# Fitting a nanobody to thrombospondin type 1 domain containing 4

How does a binder grip a surface where greasy and polar groups sit side by side? This site on thrombospondin type 1 domain containing 4, mostly loops with some strand, mixes aromatic and aliphatic side chains with lysines and amides. Covering the former sheds water favorably, but burying the latter without partners is costly.

Target sequence, possibly a single domain: LPVILLLLLGCDDYLGSDKVMDKCGVCGGDNSTCRLVSGLFRHSLTKVGYHKIVEIPEGATKINVTEMVKSKNYLALRSRSGRSIINGNWAIDRPGKYEGGGTMFTYRRPNEISSTAGESFLAEGPTNEILDVYMIFQQPNPGVHYEYLLPSETHTRQEPNHSSRPL

Starting nanobody: QVQLVESGGGLVQPRGSLRLSCAASGFTAENSMTSWYRQAPGKEREMVSTIIGPRGNINYSDSVKGRFTISRDNAKNTVYLHMNSLKPEDTAVYYCNAVTNWNDPWGQGTQVTVSS

The two are predicted to dock like this:
Amino acid sequence: LPVILLLLLGCDDYLGSDKVMDKCGVCGGDNSTCRLVSGLFRHSLTKVGYHKIVEIPEGATKINVTEMVKSKNYLALRSRSGRSIINGNWAIDRPGKYEGGGTMFTYRRPNEISSTAGESFLAEGPTNEILDVYMIFQQPNPGVHYEYLLPSETHTRQEPNHSSRPL
Amino acid sequence: QVQLVESGGGLVQPRGSLRLSCAASGFTAENSMTSWYRQAPGKEREMVSTIIGPRGNINYSDSVKGRFTISRDNAKNTVYLHMNSLKPEDTAVYYCNAVTNWNDPWGQGTQVTVSS
């Protein structure tokens, strides 16, 4: 009985490979091709309405923006070009899936009476433009955690080297 | 010109009811975040209730939840605050505010007094 009948395909599509995807989505990688960006928006706000939380850069993946506890505030998402993706133009959208920035966002608003979970945006990415995340503020901000992955600096397109700067 | 005009304040006995009106002109209240605030003498202005956008999403402060009801009549471009089970602690000047086109007009305020 041939031993090769027990071999499985690796993430590289080779039989018997033991390679697995790393956190950056690289088969057999060492997690060196991307970096985690995270932060916490805890600013005290006083004026009701839209307040910017964070800019999600082009190329971001594994995007997670989550309100830390349930509140009466809403999260909103807008493309840098000004197109509303979620909860723009004073319209509060239902939880669901929304296309924007080259990816699909899952918008969650837990509604269980006993739940303390806040709203969230989740997306696989990569984004194809800068996206702006806002809070629609009306109650004290409990905090919004955000995180995403970016390609490592070595994969960043080279910036123009000072040719456009004034003297 | 953008304007909010409150009306309907007055003197009322405890556990009584009152309806405030906020008439909007120069913008469409349905396409805004409209809020009622109140300010008692010597106290900071506090949010009471909001109604947001075409879907009319509503929120209340904990102090009025279950007693006050916010509503909007789009045909009259007017936002209401129905106040029931009034308490002396509800005595304040009530203000209407809207956030429209990134402006936030305020009304002049209307006095509500709850006394035995």

All structures and binding changes here are computed by a structure prediction model, with nothing measured in the lab. Numbering runs sequentially along each chain, not by an antibody scheme. Mutations are always in the binder, and each trial modifies the reference, the best design so far.

## Trial 1: T to D at position 50, I to A at position 52

Q: In CDR2, T50 hydrogen-bonds to target Q138 and I52 rests against target I92. What happens when one becomes acidic and the other shrinks?

A: The predicted effect is negative, so the starting design remains the reference. The variant has no reliable pose. Alanine may leave a gap, or aspartate may resist burial.

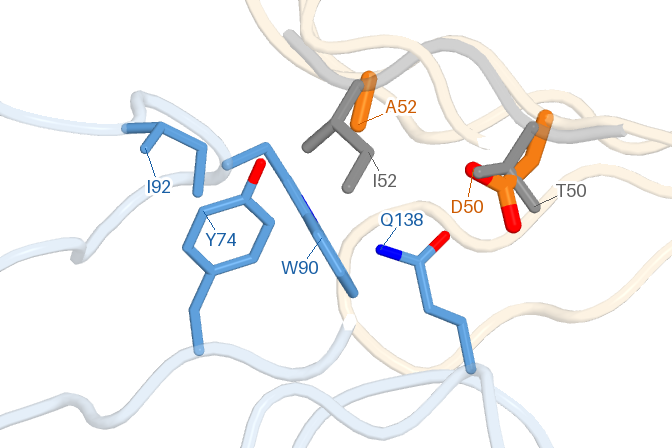
The mutations at 50 and 52 near target W90, I92 and Q138, overlaid on the reference pose, with old side chains gray, new ones orange and target residues blue. Throughout, dashed lines are the polar contacts of just the one model drawn; the text counts only contacts that most of the models share.

## Trial 2: I to L at position 52, R to Q at position 55, N to I at position 57

Q: I52 and N57 both lean on target I92, and R55 hydrogen-bonds to its backbone. How does this reworking of CDR2 fare?

A: By the model, it is far more likely to bind, and it becomes the reference. L52 now reaches target Y74 and W90 as well as I92. Q55 keeps the backbone bond and packs against target A91 and I92, while I57 stays on I92.

Elsewhere in the binder, N31's backbone bonds to target W90, Y37 bonds to target V48's backbone, T50 meets V48, and P54 leaves target A91. Fuller nonpolar coverage plausibly helps, though no single mutation can take the credit.

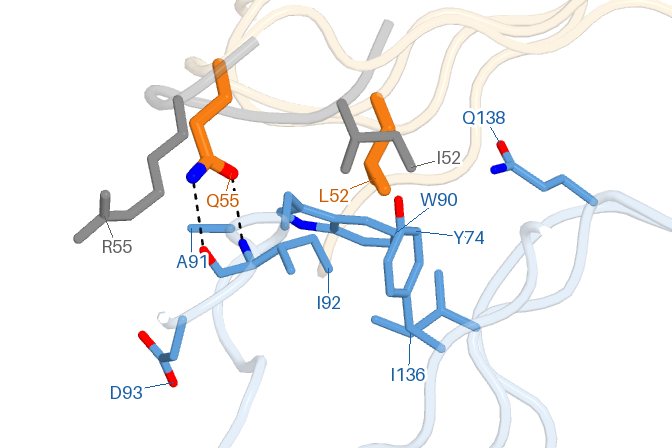
The mutations at 52 and 55 beside target Y74, W90, A91 and I92.

## Trial 3: L to V at position 52, Q to H at position 55, D to S at position 104

Q: L52 covers target Y74, W90 and I92, Q55 holds target A91 and I92, and CDR3's D104 forms a salt bridge with target K47. What do valine, histidine and serine do here?

A: The predicted effect is strongly negative, and placement becomes uncertain. Valine has less reach and serine has no charge, so separate anchors may weaken together.

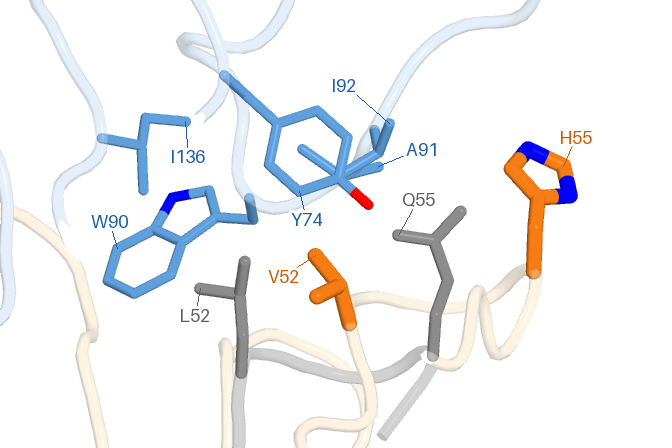
The mutations at 52 and 55 near target Y74, W90 and I92.

## Trial 4: M to L at position 33, L to I at position 52, Q to N at position 55

Q: CDR1's M33 touches target V48, W90, I136 and Q138, while L52 and Q55 flank target I92. How do close chemical relatives compare?

A: The model finds them much less likely to bind and settles on no pose. Shape may matter: isoleucine branches earlier than leucine, and asparagine is shorter than glutamine.

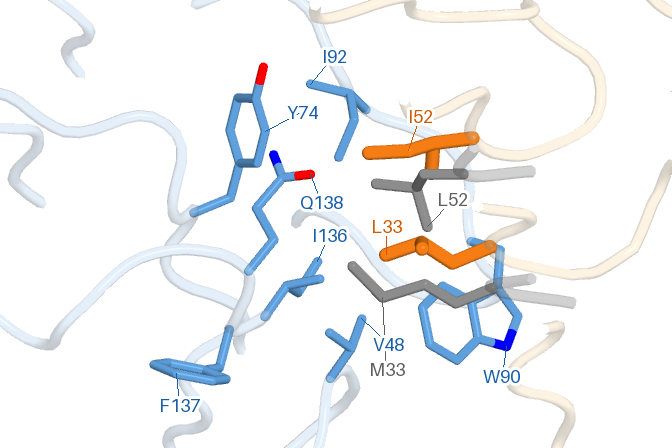
The mutations at 33 and 52 among target V48, Y74, W90 and I92.

## Trial 5: V to T at position 99, D to N at position 104

Q: In CDR3, V99 packs against target V48 and W90, and D104 pairs with target K47. What follows from similar shapes with different polarity?

A: Binding is less likely, by the model. T99 keeps W90 and hydrogen-bonds to V48's backbone, while N104 touches K47 without a salt bridge. Binder M33 loses target I136, and binder P54 loses W90. The new bond apparently does not repay these losses.

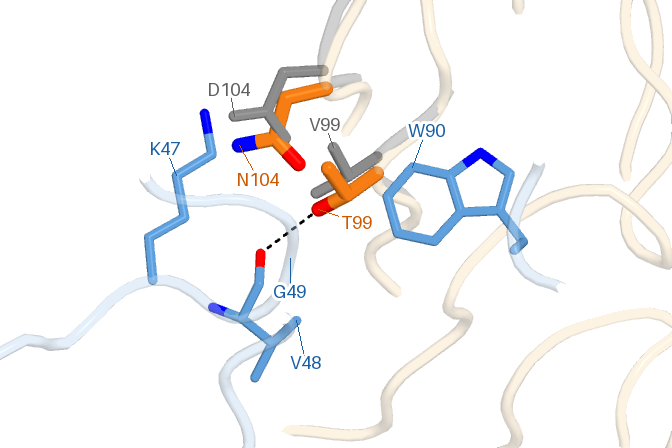
The mutations at 99 and 104 beside target K47, V48 and W90.

## Trial 6: S to E at position 32, S to T at position 35, P to E at position 54

Q: CDR1's S32 and S35 graze target W90 and V48 respectively, and CDR2's P54 lies against W90. What do added acids and a methyl group bring?

A: They bring a large negative predicted effect, with no dependable pose. Carboxylates may suit this aromatic surface poorly, and losing proline may loosen the loop.

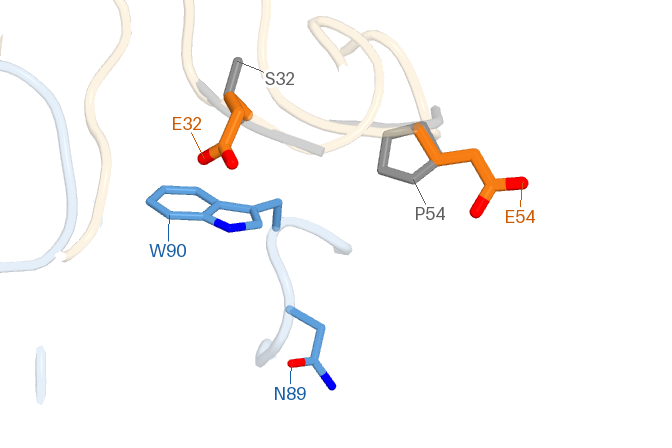
The mutations at 32 and 54 near target N89 and W90, overlaid on the reference pose.

## Trial 7: A to L at position 29, M to L at position 33

Q: In CDR1, A29 makes no lasting target contact, while M33 touches target V48, W90, I136 and Q138. What does leucine at both do?

A: The predicted effect is positive, and this becomes the reference, retaining the mutations of trial 2. L29 still has no steady partner, and L33 keeps only V48 and W90. Binder N101 gains a hydrogen bond to target N89, and binder P54 shifts from W90 to target A91. Binder N31's bond to W90 and T50's packing on V48 disappear.

These contacts do not clearly explain the gain or assign it to either leucine. They do show that L33, also present in trial 4, can be accommodated.

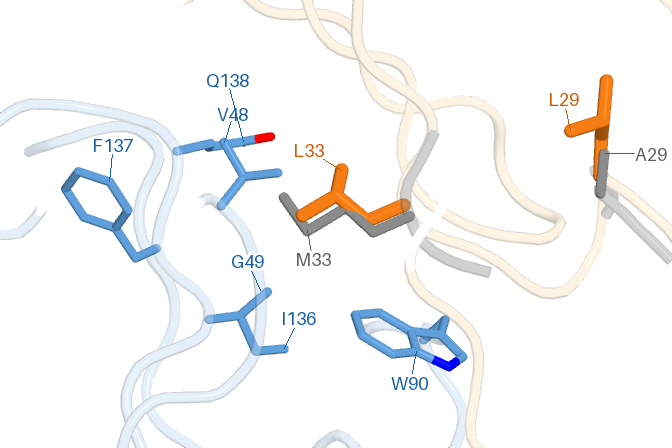
The mutations at 29 and 33, with target V48, W90, I136 and Q138.

## Trial 8: Q to V at position 55, N to T at position 97, V to R at position 99

Q: Q55 bonds to target I92's backbone, CDR3's N97 brushes target K47 and V48, and V99 rests on target W90. How do valine, threonine and arginine compare?

A: This variant is far less likely to bind, by the model, and its orientation is unresolved. Valine's side chain cannot hydrogen-bond, and arginine may crowd W90.

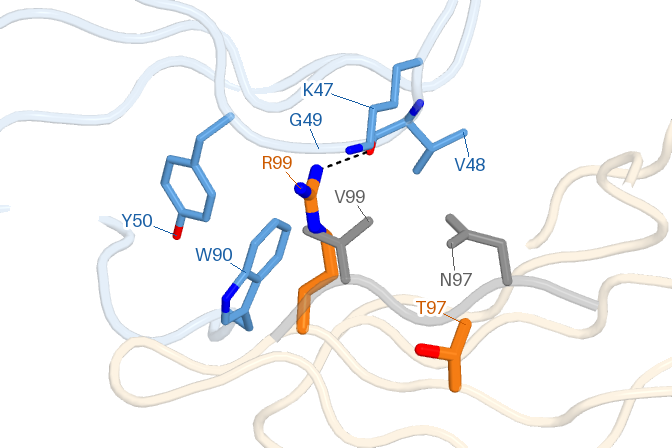
The mutations at 97 and 99 near target K47, V48 and W90.

## Trial 9: I to V at position 57, N to G at position 59, V to K at position 99

Q: I57 covers target Y74 and I92, and V99 meets target W90. CDR2's N59 touches target K72 and hydrogen-bonds to target Q139 and Q138's backbone. What if CDR2 is trimmed and position 99 charged?

A: The predicted effect is sharply negative, with no trustworthy pose. Glycine removes the amide, and lysine, like arginine, may be too long or polar here.

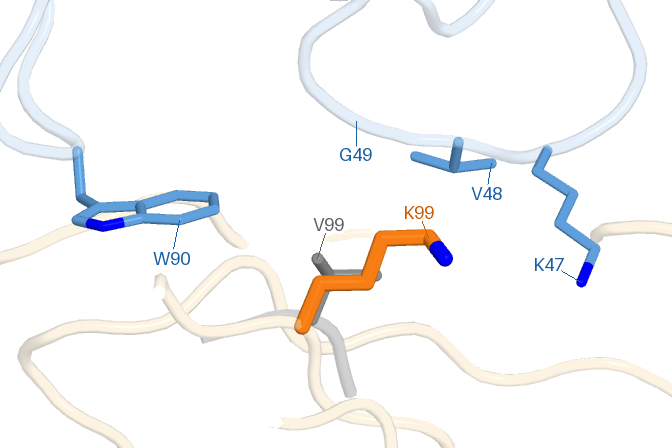
The mutation at 99 near target K47, V48 and W90.

## Trial 10: S to G at position 35, T to S at position 100, D to N at position 104

Q: S35 skims target V48, CDR3's T100 skims target W90, and D104 pairs with target K47. What comes of less bulk and a neutral amide?

A: The model rates binding much less likely and cannot place the binder. N104 still allowed a pose in trial 5, so the lost charge may be only part of the cause.

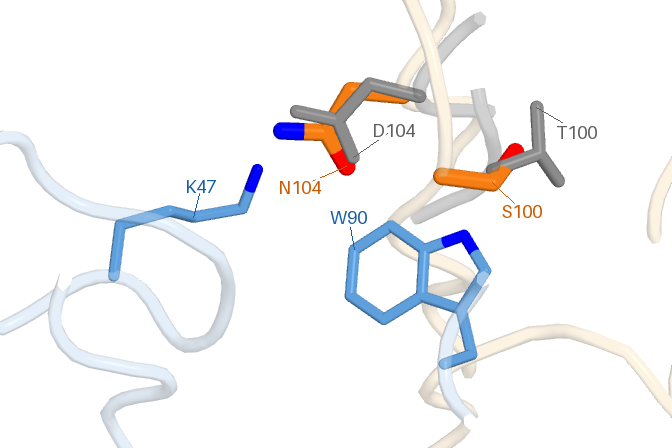
The mutations at 100 and 104 near target K47 and W90, overlaid on the reference pose.

## Trial 11: T to N at position 50, N to S at position 101

Q: T50 hydrogen-bonds to target Q138, and CDR3's N101 to target N89 and W90. How do other polar residues serve?

A: The predicted effect is heavily negative, leaving the pose undefined. Hydrogen bonds depend on distance and angle, which these replacements may miss.

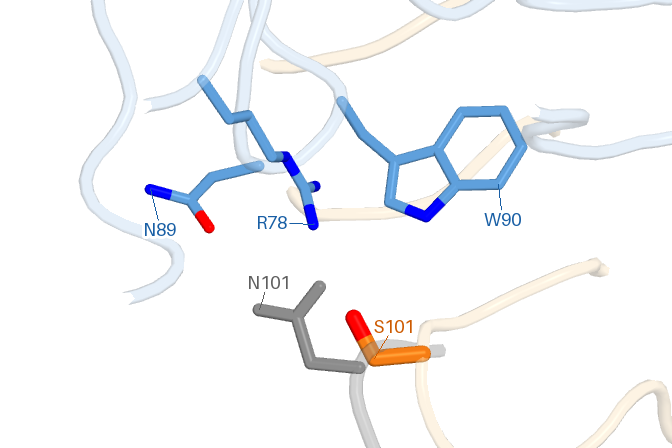
The mutation at 101 near target R78, N89 and W90.

## Trial 12: S to R at position 32, G to R at position 53, T to I at position 100

Q: S32, CDR2's G53 and T100 all sit lightly against target W90. What happens with larger side chains?

A: Binding becomes far less likely, by the model, and no clear arrangement emerges. Arginine can stack on tryptophan, but there may be no room here.

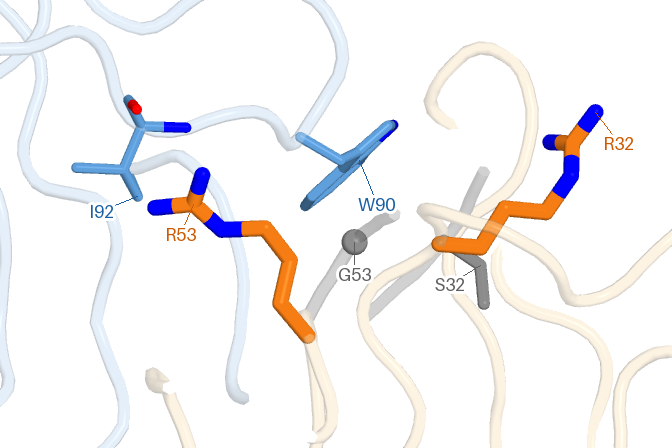
The mutations at 32 and 53 near target W90 and I92, overlaid on the reference pose.

## Trial 13: S to L at position 35, G to Y at position 53

Q: S35 only grazes target V48, as G53 does target W90. How does nonpolar and aromatic bulk fare?

A: A large negative effect is predicted, without a credible pose. Light contact need not mean empty space, and glycine may also permit a necessary backbone turn.

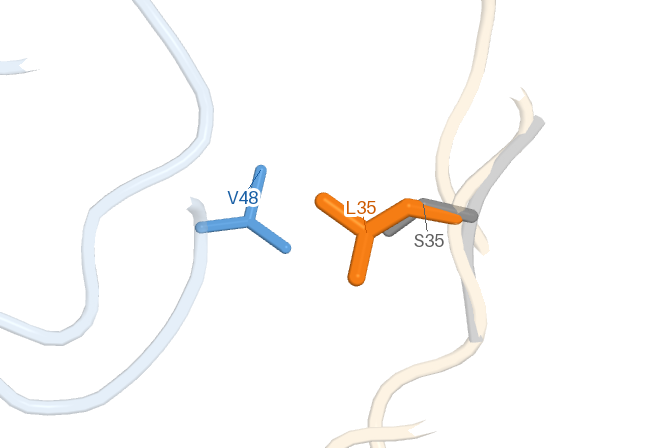
The mutation at 35 near target V48, overlaid on the reference pose.

## Trial 14: L to E at position 33, S to F at position 35, T to S at position 50

Q: L33 packs against target V48 and W90, S35 borders V48, and T50 bonds to target Q138. What do an acid, a ring and a smaller alcohol change?

A: The model judges this much less likely to bind, with docking uncertain. Glutamate would put charge against a greasy patch, and phenylalanine may not fit.

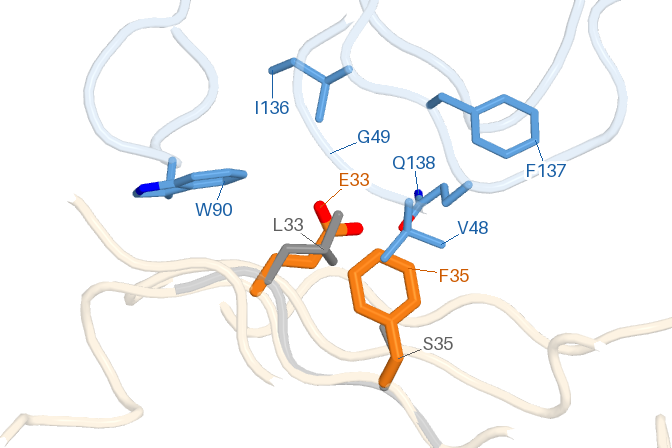
The mutations at 33 and 35 near target V48 and W90, overlaid on the reference pose.

## Trial 15: I to Y at position 58, N to S at position 97, D to R at position 104

Q: CDR2's I58 brushes target K72, N97 brushes target K47 and V48, and D104 pairs with K47. What follows when a charge reversal accompanies two size changes?

A: The predicted effect is strongly negative, and no pose is secure. Arginine probably repels the lysine that aspartate attracted, though the other mutations may contribute.

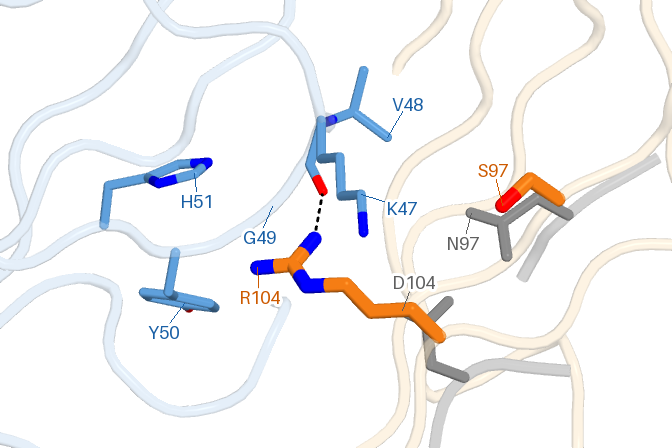
The mutations at 97 and 104 near target K47 and V48.

## Trial 16: L to D at position 33, N to Y at position 59

Q: L33 covers target V48 and W90, and N59 engages target K72, Q138 and Q139. How do aspartate and tyrosine perform?

A: By the model, binding is far less likely and the geometry unsettled. Aspartate may be costly to bury, and tyrosine is unlikely to reproduce the amide's bonds.

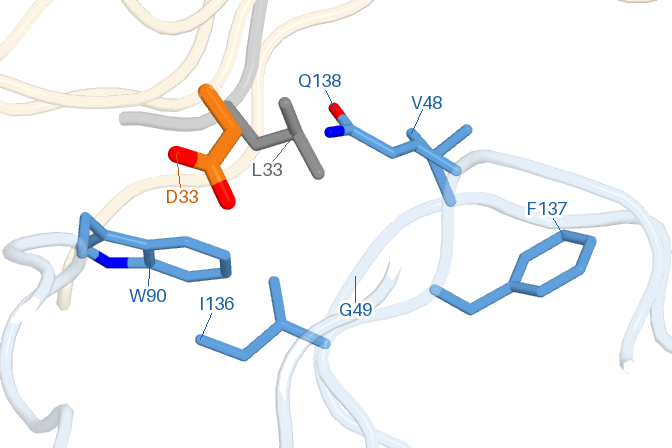
The mutation at 33 near target V48, W90 and Q138, overlaid on the reference pose.

## Trial 17: L to V at position 33, S to D at position 35, Q to S at position 55

Q: L33 contacts target V48 and W90, S35 edges V48, and Q55 bonds to target I92's backbone. What about shorter residues plus an acid?

A: The prediction turns steeply negative, with no convincing pose. Valine and serine may fall short of their partners, while aspartate brings charge near V48.

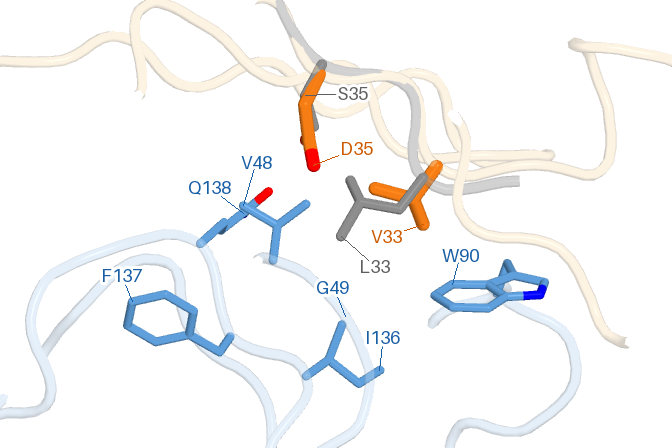
The mutations at 33 and 35 near target V48 and W90, overlaid on the reference pose.

## Trial 18: S to F at position 32, G to Q at position 53

Q: S32 and G53 make glancing contact with target W90. What do phenylalanine and glutamine offer?

A: The model finds the pair much less likely to bind and gives no firm placement. Charged, aromatic and neutral polar replacements here have all accompanied losses, which suggests a shortage of space.

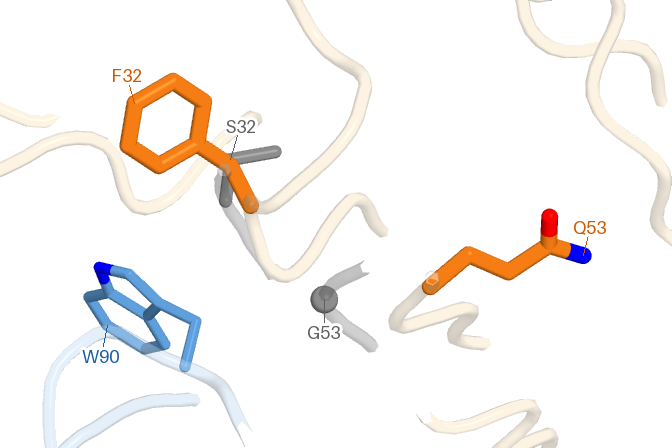
The mutations at 32 and 53 near target W90, overlaid on the reference pose.

## What this target wants from a binder

The best design comes from trial 7 and carries L29, L33, L52, Q55 and I57. By the model it is far more likely to bind than the start, although its interface is predicted with only moderate confidence.

Final sequence: QVQLVESGGGLVQPRGSLRLSCAASGFTLENSLTSWYRQAPGKEREMVSTILGPQGIINYSDSVKGRFTISRDNAKNTVYLHMNSLKPEDTAVYYCNAVTNWNDPWGQGTQVTVSS

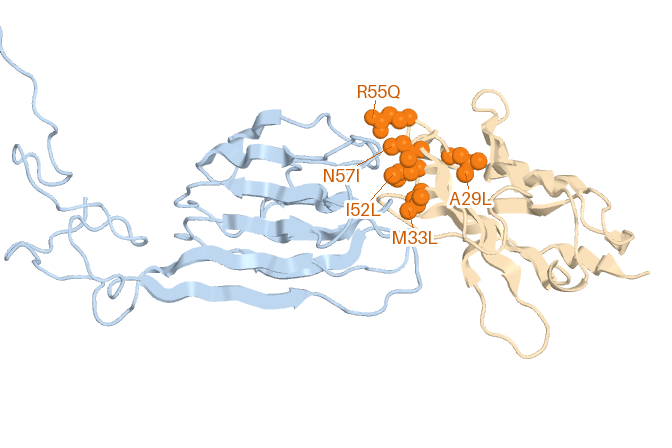
The final complex, with target pale blue, binder pale orange and side chains that differ from the start as orange spheres.

The predictions favor well-fitted aliphatic side chains over the target's nonpolar patch. Binder L33 covers target V48 and W90, V99 adds to W90, and P54 rests on target A91. Binder L52 spans target Y74, W90, I92 and I136, with I57 also on Y74 and I92.

Around that patch, they favor polar groups of the right reach. Binder T50 bonds to target Q138, Q55 to target I92's backbone, N59 to target Q138 and Q139, and N101 to target N89 and W90. An acid at binder position 104 complements target K47. In the binder's framework, Y37 bonds to the backbone of target T46 and V48, and W106 packs against K47, though neither was varied.

The predictions disfavor bulk at binder positions 32, 35 and 53, charge at 33 or 99, shorter side chains at 52 or 55, and loss of the acid at 104. Because every trial combines mutations, these preferences remain inferences about individual positions.